Q: What is the target, and where is the site?

A: It is a YCII-related domain-containing protein from an unclassified Leucobacter, possibly just one domain of it. The site is mostly helical, with acidic side chains beside hydrophobic ones.

Q: The target sequence is MRYLLLWHTDENELRERSPEWHEEIAAFLTRFEDELASTSELEWTEVLAPEAQAVMVGPGPVARDRDPAIEGKPLGRVWAVRAETRDRVVELASELAGELDAWIEVRAALPGSQRP

The starting nanobody, numbered sequentially along its chain, is QVQLVESGGGVVQTGDSLMLSCTVSGHISNINRVGWFRQTPRKQREFVAAIFWKVDFAIYGNSVKGRFTVSRDNAKNMVYLRMNSLKPEDTAVYFCAVRRKGRGFGNDEDDYDYWGQGTQVTVSS

Predicted starting complex, target first:
Amino acid sequence: MRYLLLWHTDENELRERSPEWHEEIAAFLTRFEDELASTSELEWTEVLAPEAQAVMVGPGPVARDRDPAIEGKPLGRVWAVRAETRDRVVELASELAGELDAWIEVRAALPGSQRP
Amino acid sequence: QVQLVESGGGVVQTGDSLMLSCTVSGHISNINRVGWFRQTPRKQREFVAAIFWKVDFAIYGNSVKGRFTVSRDNAKNMVYLRMNSLKPEDTAVYFCAVRRKGRGFGNDEDDYDYWGQGTQVTVSS
Repeated sequence: MRYLLLWHTDENELRERSPEWHEEIAAFLTRFEDELASTSELEWTEVLAPEAQAVMVGPGPVARDRDPAIEGKPLGRVWAVRAETRDRVVELASELAGELDAWIEVRAALPGSQRP
Repeated sequence: QVQLVESGGGVVQTGDSLMLSCTVSGHISNINRVGWFRQTPRKQREFVAAIFWKVDFAIYGNSVKGRFTVSRDNAKNMVYLRMNSLKPEDTAVYFCAVRRKGRGFGNDEDDYDYWGQGTQVTVSS
């Protein structure tokens, strides 16, 4: 089964964290991703650009900047994982949540190229 | 610095239940999880179970899955190991231990930073 682990970030909160915290989290995430890759559980991962670089494109002539007061916290990082069981994916999300002090959204990916 | 004190060990018979407690004190803000390990003479400590400190999720070793339950009471800074359907092979010294944030990914004894003194559990035939 394929799942996405989604970390919606508060960019101001992250900016307030110490440089030491950022170094520790980067090291943790590297180990997390390497471990999942070694067990063939990591399919891909992405770190998204800052929200200030995002643009909203609508059904109209005008594009606009993303506003978190309207859109909520931006997606900051994604891990696409393969897990044999739901318990395994919740365990992986728990590792992230415990180290990041953050909620991690777990979404199952539907099979194939299905659309809405 | 984190201090851990186990209690609740004793002598019981095969098929009995027993609950161990672990009191956690000191600098608890950097705890990732609390784990239970057990050791018999001449063997490495065996992972038994763990529970995340801030996440409601528990991990169990294969030999105890379905028989043991780990839980916590954050108001009291306590972690519990309820052991059901005890067997003679469960006889061991049981330790609780803390893994801090920023440690590895696994549940090997080398991943845990602070250890209690242990409590003896003896299961008679």

How are swaps judged?

A: Each design is compared with the incumbent, the best so far. Every structure and every effect on binding is a computational prediction, not a measurement. Swapped residues are always the nanobody's, and the residues they touch are the target's.

Q: What does Phe52 to Trp do in CDR2?

A: Phe52 rests against Ser94 and Glu95. The design scores below the starting nanobody. Trp keeps both contacts and hydrogen-bonds to the Ser94 backbone, but the nanobody's Ile59 loses Glu91. The larger ring may disturb the surrounding fit.

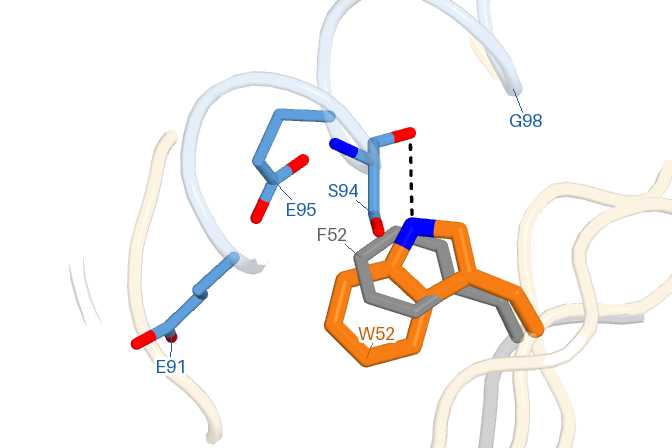
Phe52 to Trp near Glu91, Ser94 and Glu95, with the old side chain gray, the new one orange and target residues blue. Throughout, dashed lines are the polar contacts of just the one model drawn; some don't hold up in repeat predictions, and the text doesn't count them.

Q: What about Asn32 to Ile in CDR1, with Phe105 to Ile in CDR3?

A: Asn32 hydrogen-bonds to Glu99, and Phe105 lies against Phe32, Glu35 and Glu95. The pair is predicted to bind better, and both swaps carry forward. Ile32 packs against Gly98 and Glu99, while Ile105 adds Phe28 and a backbone hydrogen bond to Glu35. Elsewhere, the nanobody's Arg33 gains a salt bridge to Glu91, its Phe57 trades Ser94 for Asp87, and its Val55 loses Ala97. Improved hydrophobic fit is plausible, though this comparison cannot divide the credit.

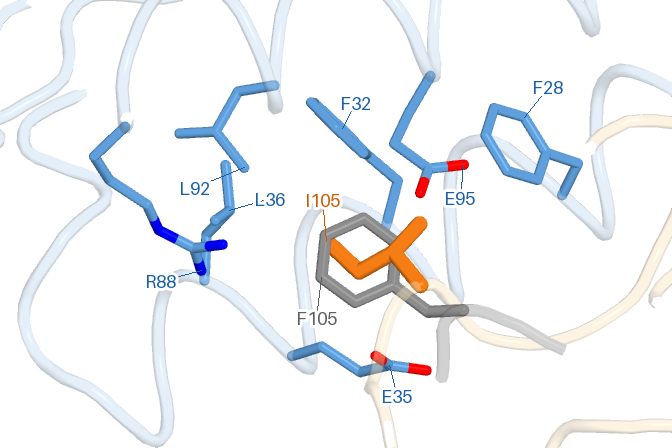
Phe105 to Ile near the target's Phe28, Phe32, Glu35 and Glu95.

Q: And Phe57 to Lys, Lys101 to Val and Gly104 to Asn?

A: Phe57 covers Asp87, Val90 and Glu91, Lys101 leans on Glu99, and Gly104 grazes Arg31 and Glu35. This design scores far below the incumbent. It has no reliable modelled pose, so new contacts are unknown. Losing the ring over Val90 could matter, but so could either CDR3 swap.

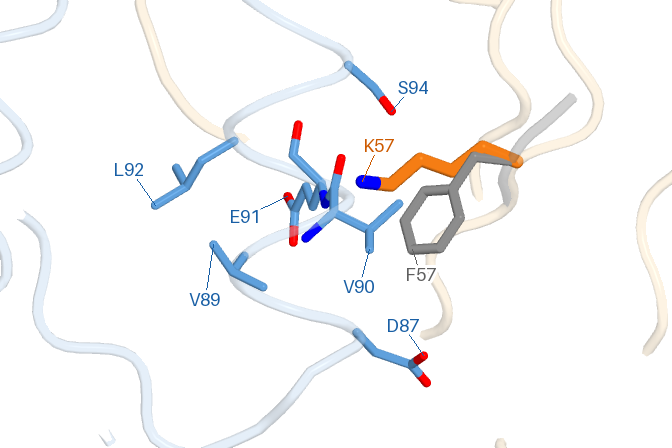
Phe57 to Lys, laid onto the earlier pose near Asp87, Val90 and Glu91.

Q: How do Phe52 to Lys, Lys101 to Arg and Gly104 to Ala fare?

A: The old residues touch Ser94 and Glu95, Glu99, and, faintly, Arg31 and Glu35, respectively. A much weaker binder is expected, and its placement is uncertain. Arg preserves the charge at 101, so the lost ring or lost glycine flexibility seems more suspect.

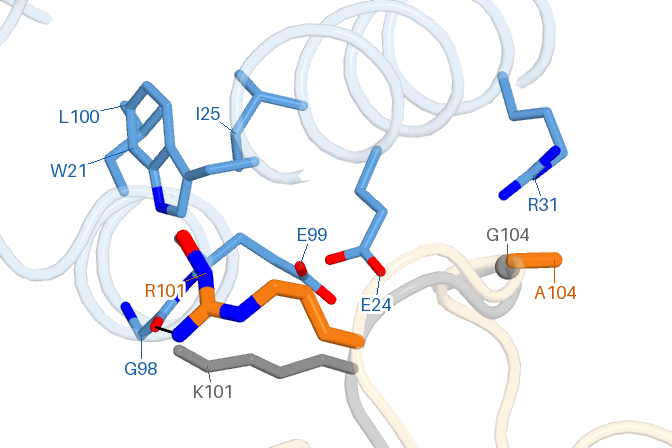
Lys101 to Arg and Gly104 to Ala, with the target's Arg31, Gly98 and Glu99.

Q: What happens with Arg33 to Tyr in CDR1?

A: Arg33 forms salt bridges with Glu91 and Glu95. The swap is expected to reduce affinity sharply, and no dependable pose emerges. Tyr cannot supply a positive charge, which these glutamates probably favor.

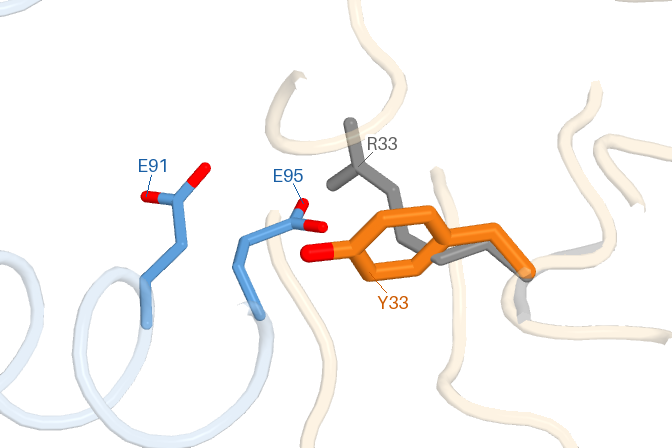
Arg33 to Tyr, laid onto the earlier pose beside Glu91 and Glu95.

Q: What of Arg99 to His with Ile105 to Lys?

A: The nanobody's Arg99 pairs with Glu95. Ile105 contacts Phe28, Phe32, Glu35 and Glu95, and its backbone bonds to Glu35. The design is predicted to bind far worse, without a settled position on the target. His is short and mostly neutral, while Lys brings charge toward aromatic rings, so either could be responsible.

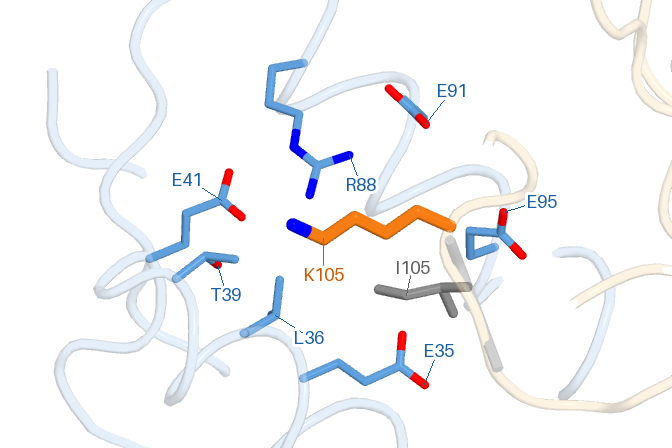
Ile105 to Lys, laid onto the earlier pose near Glu35, Leu36 and Glu95.

Q: Suppose Ile105 goes back to Phe, alone?

A: Ile105 has those same four partners and its backbone bond. The reversal scores below the incumbent. Phe touches all four plus Arg31, but the hydrogen bond disappears. This isolates a preference for Ile, perhaps because a compact, branched side chain seats better.

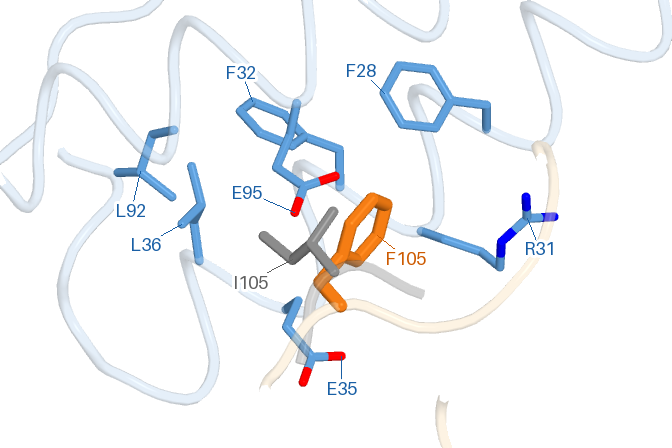
Ile105 to Phe among the target's Phe28, Arg31, Phe32 and Glu35.

Q: And Phe52 to Lys with Gly104 to Ala?

A: Phe52 sits on Ser94 and Glu95, and Gly104 only brushes Arg31 and Glu35. Predicted binding is far worse, with no trustworthy pose. The earlier drop therefore does not require Arg101, although these two swaps remain unseparated.

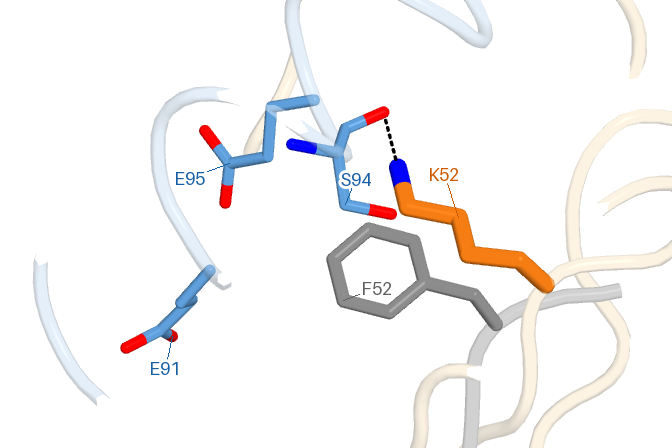
Phe52 to Lys beside Glu91, Ser94 and Glu95.

Q: What comes of Arg33 to Lys, Lys54 to His and Gly102 to Phe?

A: Arg33 bridges Glu91 and Glu95, Lys54 in CDR2 hardly reaches Asp101, and the Gly102 backbone in CDR3 bonds to Arg31 and Glu99. This is expected to be a stronger binder and becomes the incumbent. Lys33 keeps only the Glu95 bridge, His54 has no consistent partner, and Ile105 loses its backbone bond. Phe102 retains both backbone bonds and adds packing against Glu24 and Ile25. That extra buried surface may explain the gain, but no design isolates it.

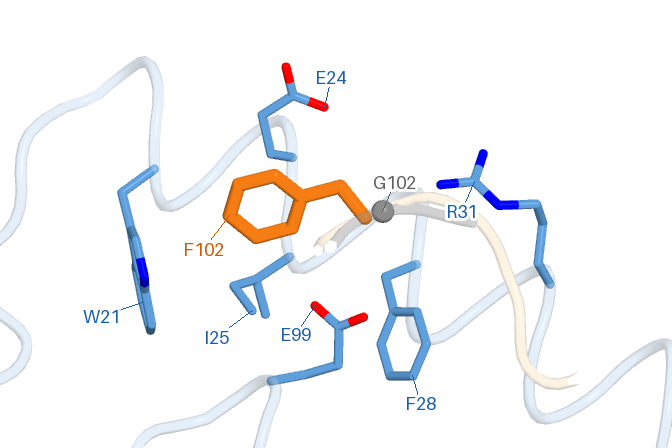
Gly102 to Phe near the target's Glu24, Ile25, Arg31 and Glu99.

Q: How about Ile32 to Phe with Arg99 to Leu?

A: Ile32 lies against Gly98 and Glu99, and the nanobody's Arg99 bridges to Glu95. Together the swaps score far below the incumbent. The new Phe adds Glu95 and CDR2 rearranges its contacts, but Leu99 makes no lasting contact. The missing salt bridge is a likely cause, consistent with the His99 design, though both include another swap.

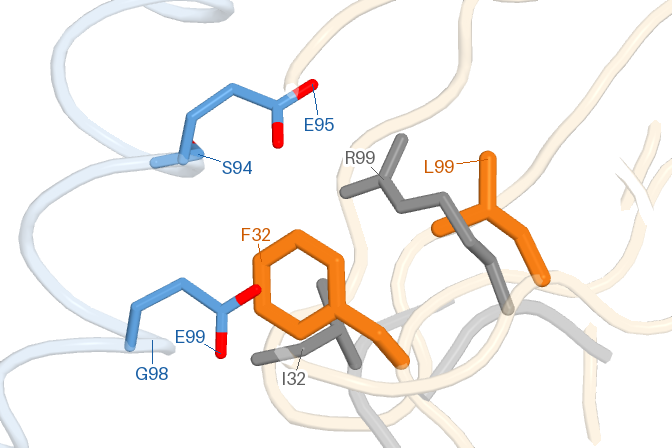
Ile32 to Phe and Arg99 to Leu near the target's Glu95, Gly98 and Glu99.

Q: What about Lys101 to Arg, Gly104 to Leu and Ile105 to Phe?

A: Lys101 touches Glu99 and now pairs with Asp101. Gly104 skims Phe28, Arg31 and Glu95, and Ile105 meets Phe28, Phe32, Glu35 and Glu95. A large reduction in affinity is expected. Arg101 moves its salt bridge to Glu99 and bonds to that residue's backbone, Leu104 contacts Arg31, and Phe105 trades Phe28 for Leu36. The contacts do not explain so large a drop, though three bigger side chains may strain the loop.

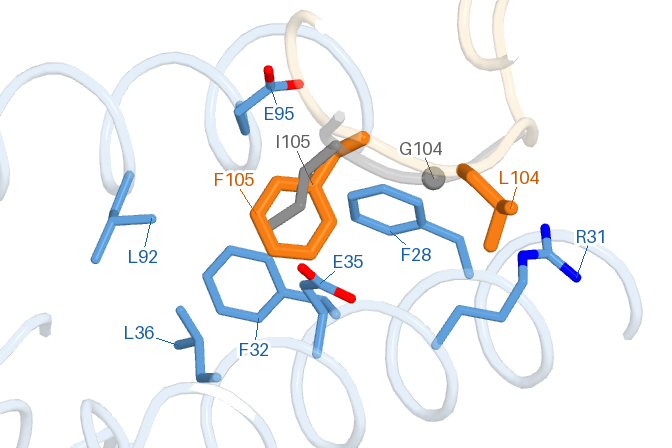
Ile105 to Phe and Gly104 to Leu near the target's Phe28, Arg31 and Leu36.

Q: And Lys33 to His, Ile105 to Glu and Asn107 to Lys?

A: Lys33 pairs with Glu95, Ile105 occupies the patch around the target's Phe28 and Phe32, and Asn107 in CDR3 hydrogen-bonds to Glu91. The design is predicted to bind much worse and cannot be placed reliably. Removing a positive charge while adding a negative one near Glu35 and Glu95 probably suits this acidic surface poorly. The part Lys107 plays is unclear.

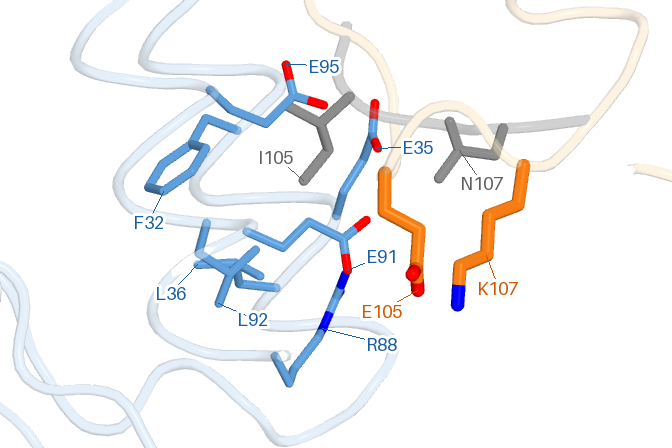
Ile105 to Glu and Asn107 to Lys, laid onto the earlier pose near Glu35, Glu91 and Glu95.

Q: What does Val55 to Asn do in CDR2?

A: Val55 rests on Ser94. The swap is expected to enhance affinity, and it is kept. Asn hydrogen-bonds to Ser94, the nanobody's His54 now bonds to the Ser94 backbone and packs against Gly98, and its Phe52 reaches Glu91. An amide seems a better partner for serine and may help seat the whole loop.

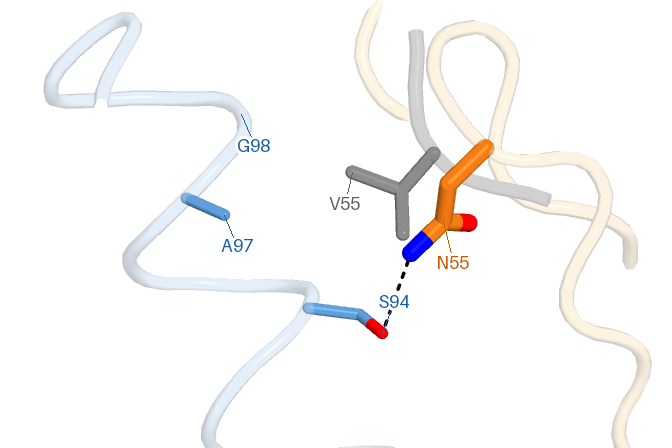
Val55 to Asn beside Ser94, Ala97 and Gly98.

Q: What about Asn55 to Tyr with Arg100 to Asn?

A: Asn55 bonds to Ser94, while Arg100 in CDR3 scarcely touches Glu99. This pair scores far below the incumbent, leaving the pose unresolved. Tyr may be too bulky beside Ser94, or the lost charge may matter even without close contact.

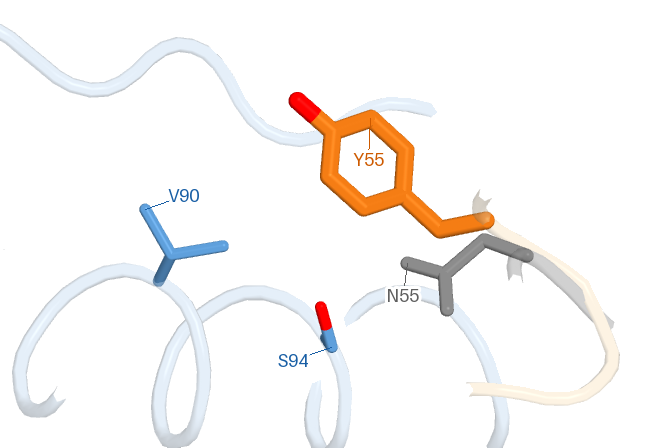
Asn55 to Tyr near Val90 and Ser94.

Q: How do Phe52 to Arg, His54 to Arg and Ile105 to Phe fare?

A: Phe52 covers Glu91, Ser94 and Glu95, and His54 bonds to the backbones of Ser94 and Gly98. Ile105 now touches Leu36 as well as its four earlier partners. A far weaker binder is expected, with no convincing pose. No swap can be singled out, but extra positive charge apparently does not make up for altered fit.

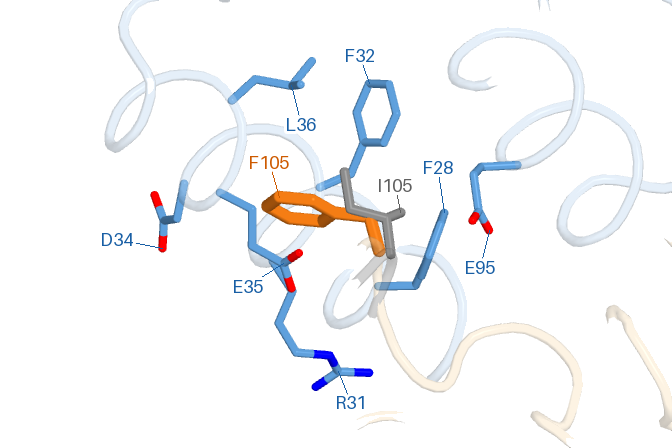
Ile105 to Phe, laid onto the earlier pose near the target's Phe28, Phe32 and Leu36.

Q: And Ile105 to Phe by itself on this incumbent?

A: Ile105 contacts Phe28, Phe32, Glu35, Leu36 and Glu95. The design is predicted to bind worse. Phe gives up Phe28 and reaches Arg88 and Leu92. The nanobody's Phe102 shifts from Glu24 toward Phe28, Arg31 and Phe32, and its Lys101 loses Glu99 and Asp101. Ile wins here even without its backbone bond, which suggests that shape matters.

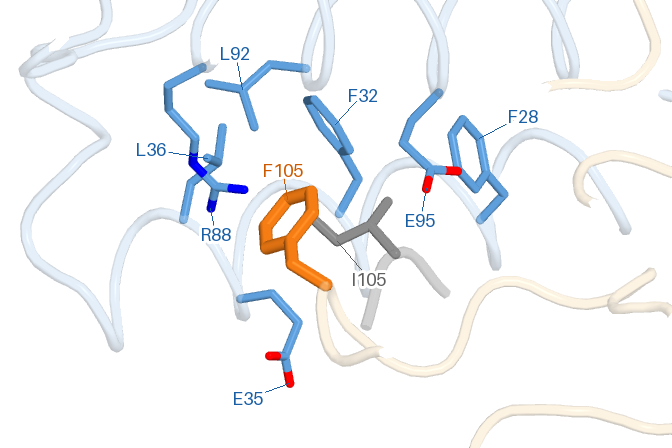
Ile105 to Phe near the target's Phe28, Leu36, Arg88 and Leu92.

Q: Which design is best overall?

A: The one carrying Ile32, Lys33, His54, Asn55, Phe102 and Ile105. It is predicted to bind far better than the start, with a confidently modelled interface.

Its sequence is QVQLVESGGGVVQTGDSLMLSCTVSGHISNIIKVGWFRQTPRKQREFVAAIFWHNDFAIYGNSVKGRFTVSRDNAKNMVYLRMNSLKPEDTAVYFCAVRRKFRGIGNDEDDYDYWGQGTQVTVSS

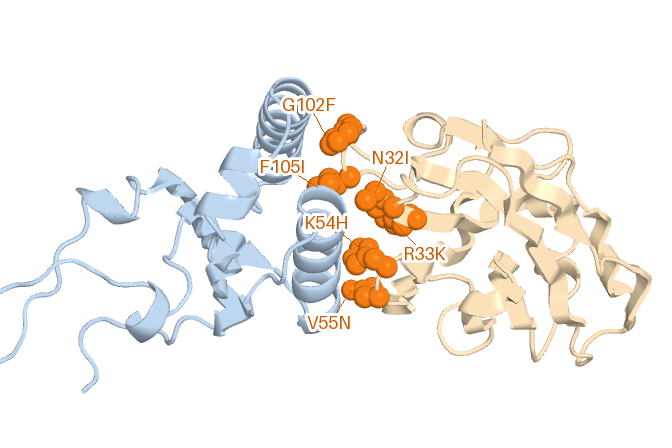
The final complex, with the target pale blue, the nanobody pale orange and side chains that differ from the start as orange spheres.

Q: What does this target want from a binder?

A: The predictions favor positive side chains at nanobody positions 33 and 99, facing the target's Glu95, and Lys101 near its Asp101. In CDR2 they favor Phe52 and Phe57 along the helix around Glu91, with His54 and Asn55 hydrogen-bonding at Ser94. Hydrophobic packing comes from Ile32 against Gly98, Phe102 against Ile25, and Ile105 against the target's Phe28, Phe32 and Leu36.

Single swaps argue against Tyr33, Trp52 and Phe105. With less certainty, since the swaps come in groups, the predictions also disfavor charge at 52, 57 or 105, losing Arg99, and replacing Gly104.